Interviewer: The site on this Dabb family protein, from the Bacteroidota/Chlorobiota group, mixes greasy side chains with charged ones across helices and strands. How does a nanobody cover the first kind without leaving the second buried and unpaired?

Designer: It has to match shape and polarity together. All the structures and outcomes we discuss are computed, and none comes from an experiment.

Interviewer: The target sequence, possibly one domain of a larger protein, is: MGFSFLKQPLMLRHIVLFKFSDSSDKDEVAAHLKNLLDNLLDKIPELKGMEVGLNISTRPSAFDIVLTADFDDENGLNAYRVHPEHKKVLDYLEGKTEKSAVVDYFI

The starting nanobody is: EVQLVESGGGLVQAGGSLRLFCAASGFIFSNTDAAWLRQAPGKRREWVALIFTDGNTYYADSVKDRFTISRDNAKNTVSLQMNSLKPEDTAIYFCARFEDDIFQLWGQGTQVTVSS

Predicted starting complex, target first:
């Protein structure tokens, strides 16, 4: 409660982009993946924030979806990556991605 | 050219052991997280073991305490020691990089068949 403008603990921000394979229905895959990822926030204690954006750009360089996930540290990120609920997302994505990119940084 | 090649599969009796190998070419395997996955007939591919670049390992419940994943950085390989094999372990086994929260760069797989 109240205003806090002093030092706050660093958070680890984990950003991943996916481009789906052309054999997939990209709109349906993106929407379903967003739903799966959004539902993780209530299931994985180490996951402190999750925002999933669906691409609207038609540029050749555009990816199809972005997730922005926040953790207290790398231990939290690693716990998320191996969590049984996250495994369900991995199972869904198998065979559906053409490429990905990642940026991790402290905020 | 970047690729992964699995080997070491075969036919083994239940209760037996087998060791699988995954050789990487075109990149340094120790710089990436790695996984073994398997696909039984008529089932989805599932991961069974993970090894992170820091050496930490993780296992699916179905293989915990029976399978061991390890690295050999000098040979640029990842291996899977499988003990106390059961008929349910029959599958094609694949190795993969675990990068960007997804599994990437699959080998052709190696067949493991466990007979009663």
């Amino acid at each position: 409660m109240g205003f806090s403008f002093l030092k706050q603990p660093l958070m680890l921000r984990h950003i991943v982009l996916f481009k789906f394979s052309d054999s997939s229905d990209k709109d349906e895959v993106a929407a379903h993946l967003k739903n799966l990822l959004d539902n993780l926030l209530d299931k994985i204690p180490e996951l402190k924030g999750m925002e999933v954006g669906l691409n609207i750009s038609t540029r050749p360089s555009a990816f199809d979806i972005v997730l922005t996930a926040d953790f207290d540290d790398e231990n939290g990120l690693n716990a998320y990556r191996v969590h049984p609920e996250h495994k369900k997302v991995l199972d869904y994505l198998e065979g559906k991605t053409e490429k990905s990119a990642v940026v991790d940084y402290f905020i | 050219e970047v690729q992964l090649v699995e080997s070491g599969g075969g036919l083994v009796q239940a209760g037996g052991s087998l060791r699988l190998f995954c050789a990487a070419s075109g990149f340094i395997f120790s710089n990436t997280d790695a996984a073994w996955l398997r696909q039984a007939p008529g089932k989805r591919r599932e991961w069974v073991a993970l090894i992170f670049t820091d050496g930490n390992t993780y296992y699916a419940d179905s293989v915990k305490d029976r399978f061991t994943i390890s690295r050999d950085n000098a040979k640029n390989t990842v291996s899977l020691q499988m003990n106390s094999l059961k008929p349910e372990d029959t599958a094609i086994y694949f190795c993969a990089r675990f990068e960007d929260d997804i599994f990437q760069l699959w080998g052709q797989g190696t067949q493991v068949t466990v007979s009663s």

With residues numbered sequentially along each chain, not by an antibody scheme, the first trial is I102V. How does it fare?

Designer: It scores below the starting design, our current lead. Binder Ile102, in CDR3, rests against target Phe18 and Thr97. Valine is one carbon shorter and may fill that space less well, though the mutant has no reliable docking to inspect.

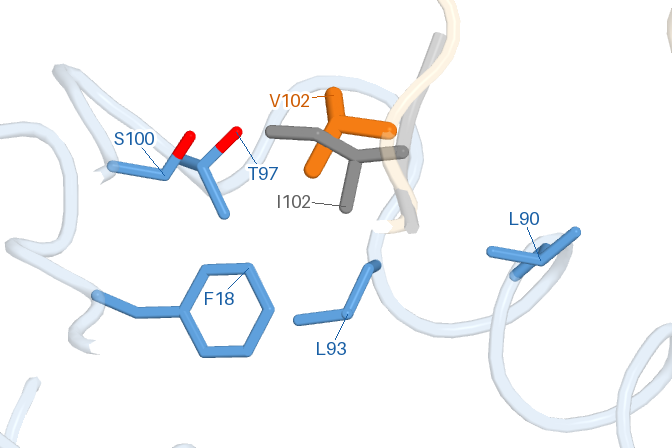
I102V near target Phe18, Leu93 and Thr97, with the old side chain gray, the new one orange and the target's residues blue. These views use one predicted model apiece and draw its polar contacts as dashes; only those that persist from model to model count as bonds in the text.

Interviewer: What about F98P, also in CDR3?

Designer: That is a large predicted loss. The binder's Phe98 ring lies against target Arg81 and Leu90, and with proline the nanobody finds no convincing placement. Proline removes the broad aromatic face and constrains the backbone, and either could matter.

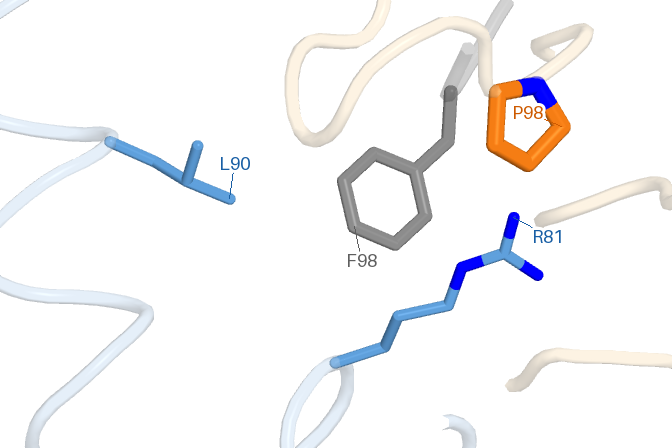
F98P with target Arg81 and Leu90.

Interviewer: And Y58D, I102Y and F103L together?

Designer: They score far below the current lead. Binder Tyr58, in CDR2, normally covers target Val82, while Ile102 meets target Phe18 and Thr97, and Phe103 meets target Leu90. Several hydrophobic contacts are altered at once and the complex becomes uncertain, so no single mutation can be blamed.

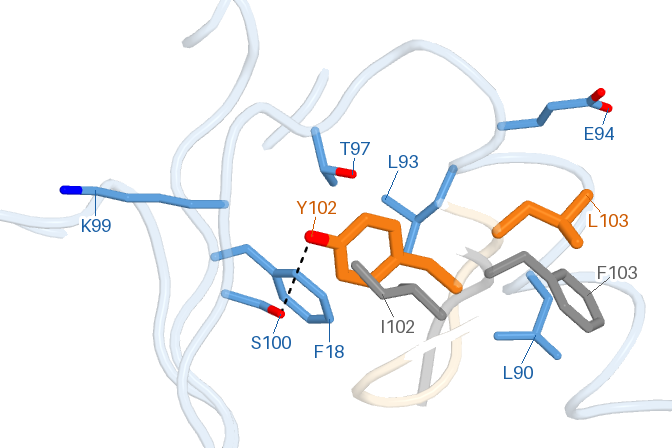
I102Y and F103L near target Phe18, Leu90 and Thr97.

Interviewer: What happens with F98E?

Designer: Another large predicted loss, with no dependable binding geometry. Glutamate could in principle pair with target Arg81, but binder Asp33 and Asp101 already do. I infer that an extra charge is a poor trade for a ring that also covers target Leu90.

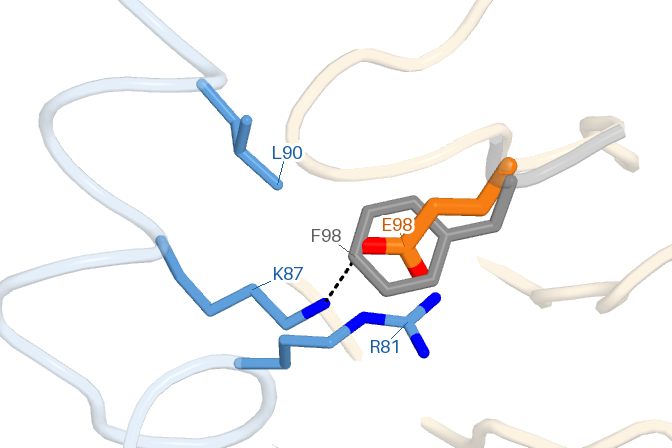
F98E with target Arg81, Lys87 and Leu90.

Interviewer: How does D33E compare?

Designer: It comes in below the current lead. Binder Asp33, in CDR1, forms a salt bridge with target Arg81. Glutamate keeps the charge but reaches one carbon farther, and the docking is no longer secure. That suggests the placement of the charge matters as well as its sign.

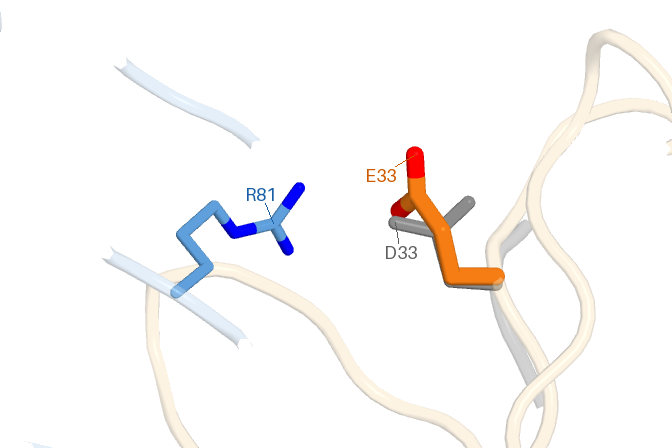
D33E with target Arg81.

Interviewer: What does F98S do?

Designer: The predicted loss is large, and the binder has no settled position. Serine is too small to span target Arg81 and Leu90 as phenylalanine does. Since it brings neither proline's rigidity nor glutamate's charge, the missing ring looks like the common cause.

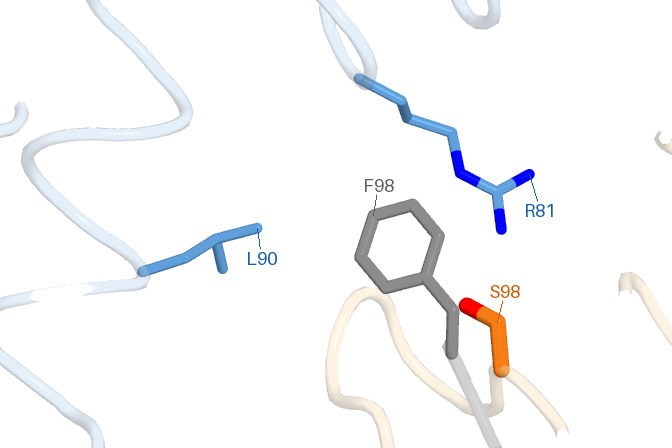
F98S with target Arg81 and Leu90.

Interviewer: And Y58V on its own?

Designer: It scores far below the current lead. Binder Tyr58 leans on target Val82, and the valine variant yields no trustworthy complex. Being hydrophobic seems insufficient here, perhaps because a short, branched side chain lacks the ring's reach.

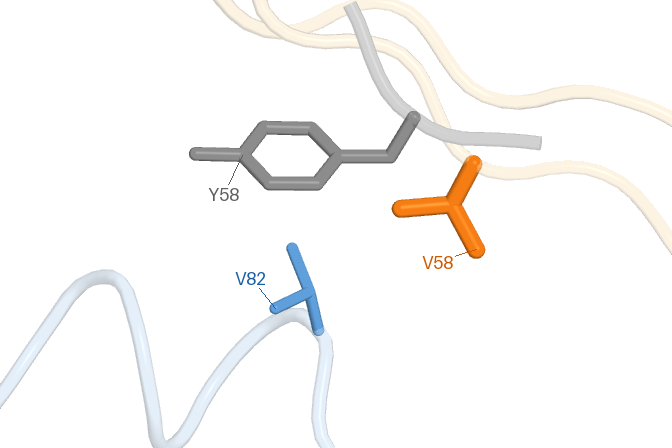
Y58V with target Val82.

Interviewer: Where does D54I land?

Designer: Far below the current lead, with its docking unresolved. Binder Asp54, in CDR2, only grazes target Asn78, so the contacts don't explain this. Aspartate often stabilizes tight turns, and isoleucine might disturb the loop, but that is conjecture.

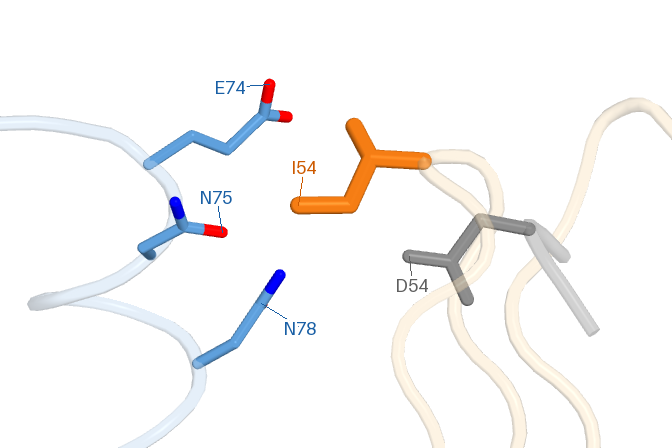
D54I near target Glu74, Asn75 and Asn78.

Interviewer: The next trial combines S30R, F52Y and Q104F. What comes of it?

Designer: A large predicted loss. Binder Ser30 has no stable partner, Phe52 sits against target Asn78 and Val82, and Gln104 hydrogen-bonds to target Ser100. Phenylalanine's side chain cannot make that bond, and the added hydroxyl at 52 might crowd the helix. With no credible arrangement for the mutant, these explanations can't be separated.

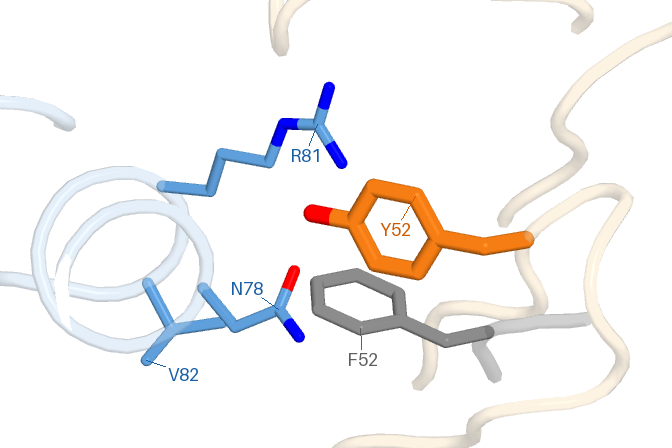
F52Y with target Asn78, Arg81 and Val82.

Interviewer: What about L50M, Y58D and F98L?

Designer: That set scores far below the current lead and leaves the complex ill-defined. Binder Leu50 and Tyr58 both contact target Val82, and Phe98 covers target Arg81 and Leu90. Losing the aromatic rings fits the earlier results at 58 and 98, but methionine's own effect is unknown.

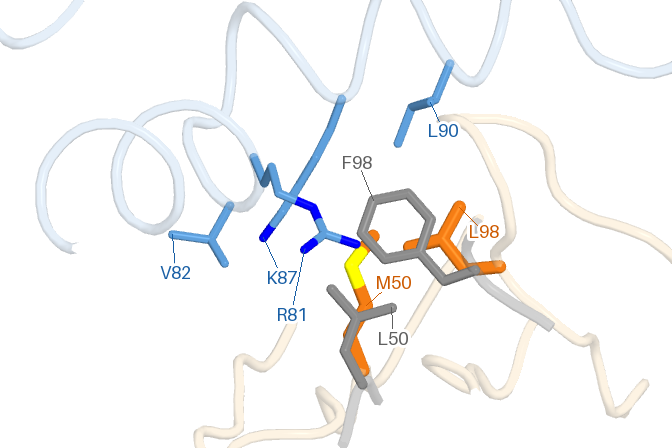
F98L and L50M with target Arg81, Val82, Lys87 and Leu90.

Interviewer: And L50R?

Designer: The prediction is a large loss, again without a clear docking. Binder Leu50, in CDR2, offers target Val82 a nonpolar neighbor. Arginine would put a long, positive side chain there, near target Arg81, so crowding and repulsion are both plausible.

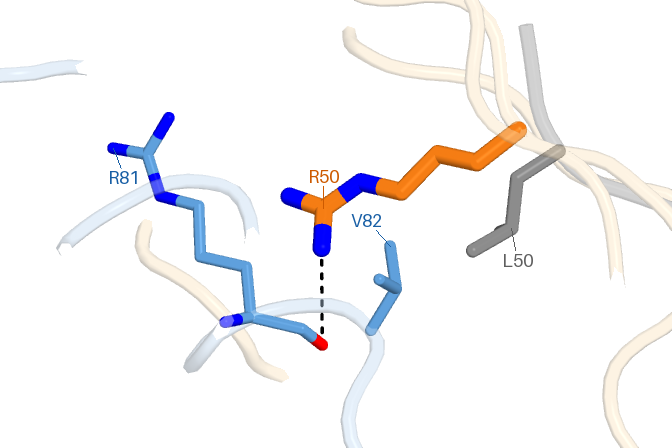
L50R with target Arg81 and Val82.

Interviewer: How does F98Y fare?

Designer: It is a predicted gain and becomes the current lead. Binder Tyr98 keeps the ring against target Arg81 and Leu90 and adds hydrogen bonding with Arg81, including to that residue's backbone. The likely advantage is that its hydroxyl supplies a polar anchor while preserving the aromatic packing every other substitution here gives up.

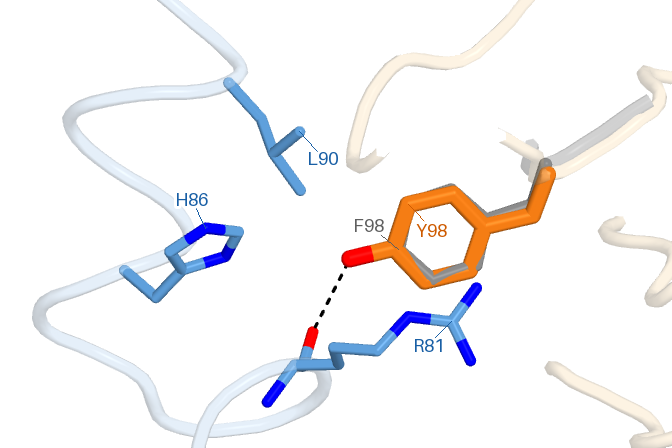
F98Y with target Arg81, His86 and Leu90.

Interviewer: With Tyr98 in place, what does D100G do?

Designer: It scores above the current lead and is carried forward. Binder Asp100, in CDR3, hydrogen-bonds to target Ser100 and touches the strand from there through Ala101 and Val102. Glycine gives up that packing and bonds to Ser100 through its own backbone. Perhaps removing the side chain lets the loop settle more comfortably.

The framework contacts shift too. Binder Glu46 gains a salt bridge with target Lys87, though it also nears the like-charged target Asp91, and binder Trp47 gains a backbone hydrogen bond to Lys87. Meanwhile, binder Tyr98 loses a bond from its own backbone to target Arg81, and binder Asp101 stops packing against target His14. The benefit may come from this wider adjustment.

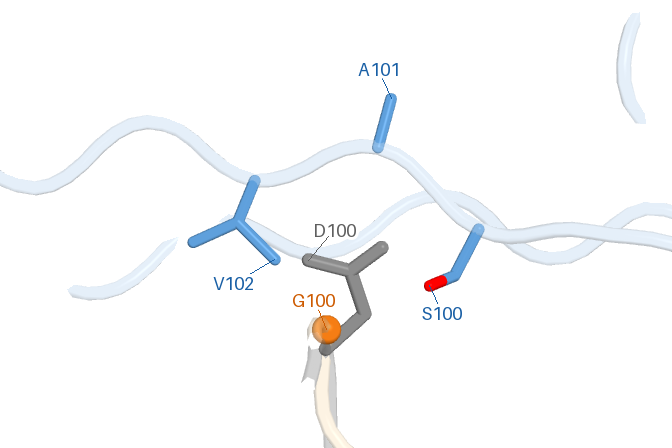
D100G with target Ser100, Ala101 and Val102.

Interviewer: What follows from N31D, N56D and I102L?

Designer: A predicted loss, so the current lead stands. Binder positions 31 and 56 make no lasting target contact before or after. Leu102 keeps isoleucine's contacts with target Phe18, Thr97 and Ser100 but drops Lys99. Binder Trp47 loses its backbone bond to target Lys87, while binder Glu46 is no longer close to target Asp91. The added negative charges might act indirectly, but the contacts don't identify a cause.

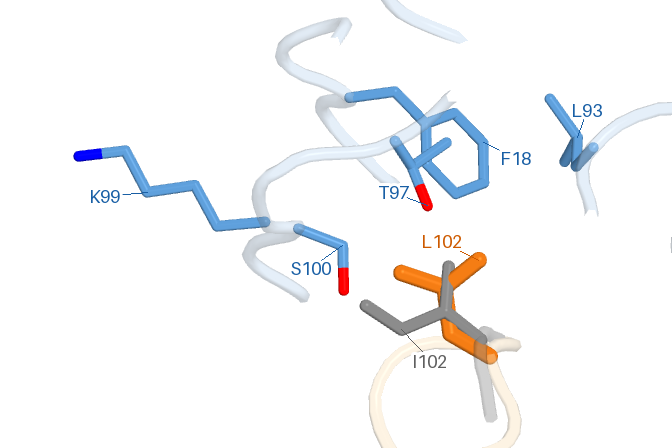
I102L with target Phe18, Leu93, Thr97, Lys99 and Ser100.

Interviewer: And T32V, I102L and Q104N?

Designer: Together they score above the current lead and replace it. Leu102 again trades away target Lys99, but now reaches Leu93 as well as Phe18, Thr97 and Ser100. Binder positions 32 and 104 have no persistent target contact on either side of the change. Binder Arg45 gains a backbone hydrogen bond to target Lys87 and stops packing on target Glu94. Binder Glu46 loses both its Lys87 salt bridge and its proximity to Asp91.

Fuller hydrophobic packing could help, but I102L appears in both a losing and a winning set, so it can't take the credit alone.

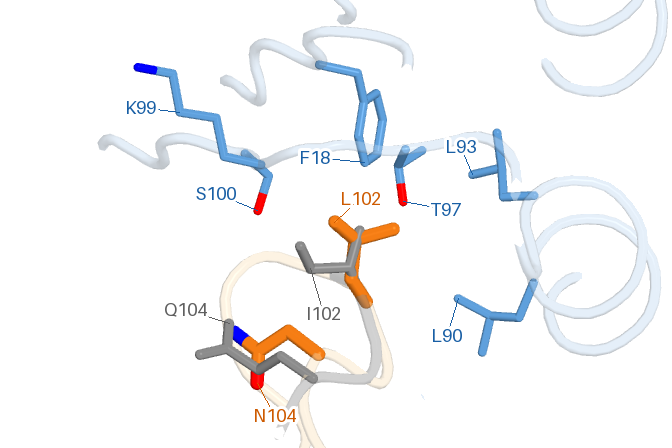
I102L and Q104N near target Phe18, Leu93, Thr97 and Ser100.

Interviewer: What about D33S, Y58L and L102M?

Designer: They bring a large predicted loss and no reliable complex. Serine removes the charge that binder Asp33 pairs with target Arg81, leucine replaces the ring over target Val82, and flexible methionine takes Leu102's place by target Phe18 and Leu93. Any of these could contribute.

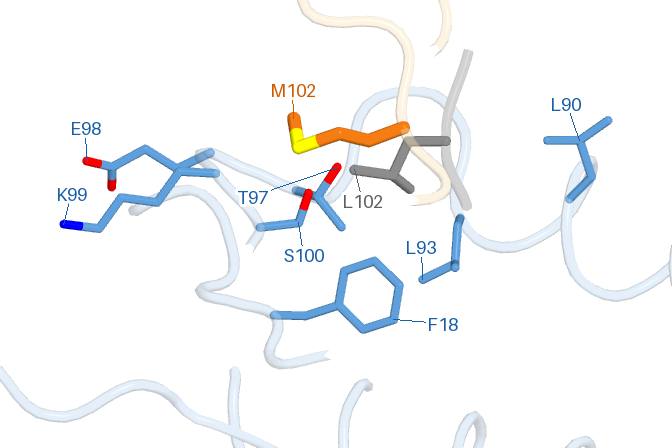
L102M near target Phe18, Leu93 and Thr97.

Interviewer: Which design comes out best overall?

Designer: The one carrying T32V, F98Y, D100G, I102L and Q104N. It scores far above the start, and its interface is predicted with confidence. Its sequence is: EVQLVESGGGLVQAGGSLRLFCAASGFIFSNVDAAWLRQAPGKRREWVALIFTDGNTYYADSVKDRFTISRDNAKNTVSLQMNSLKPEDTAIYFCARYEGDLFNLWGQGTQVTVSS

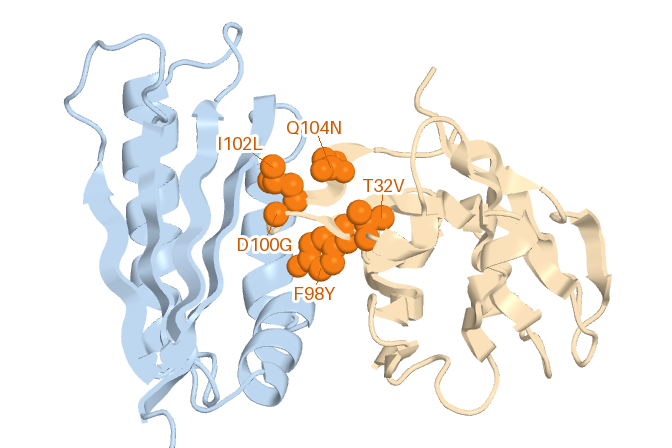
The whole final complex, with the target pale blue, the binder pale orange and the side chains that differ from the start as orange spheres.

Interviewer: So what does this target want from a binder?

Designer: The predictions favor an interface built around target Arg81. Binder Asp33 and Asp101 pair with its charge, with Asp101 also bonding to target His14, while Tyr98 covers Arg81 and Leu90 and bonds to the Arg81 backbone. Aromatic residues line the rest of this helical surface: binder Phe52 on target Asn78, Tyr58 and Trp47 on Val82, and Phe103 on Lys87 and Leu90. At the edge, binder Arg45 pairs with target Glu94.

Toward the strands, they favor glycine at binder position 100, bonding through its backbone to target Ser100, and leucine or isoleucine at 102 against target Phe18 and Thr97. They argue against removing the ring at binder position 98 or 58, shortening 102 to valine, lengthening Asp33, placing arginine at 50, or putting isoleucine at 54, even though that position lies at the fringe of the interface.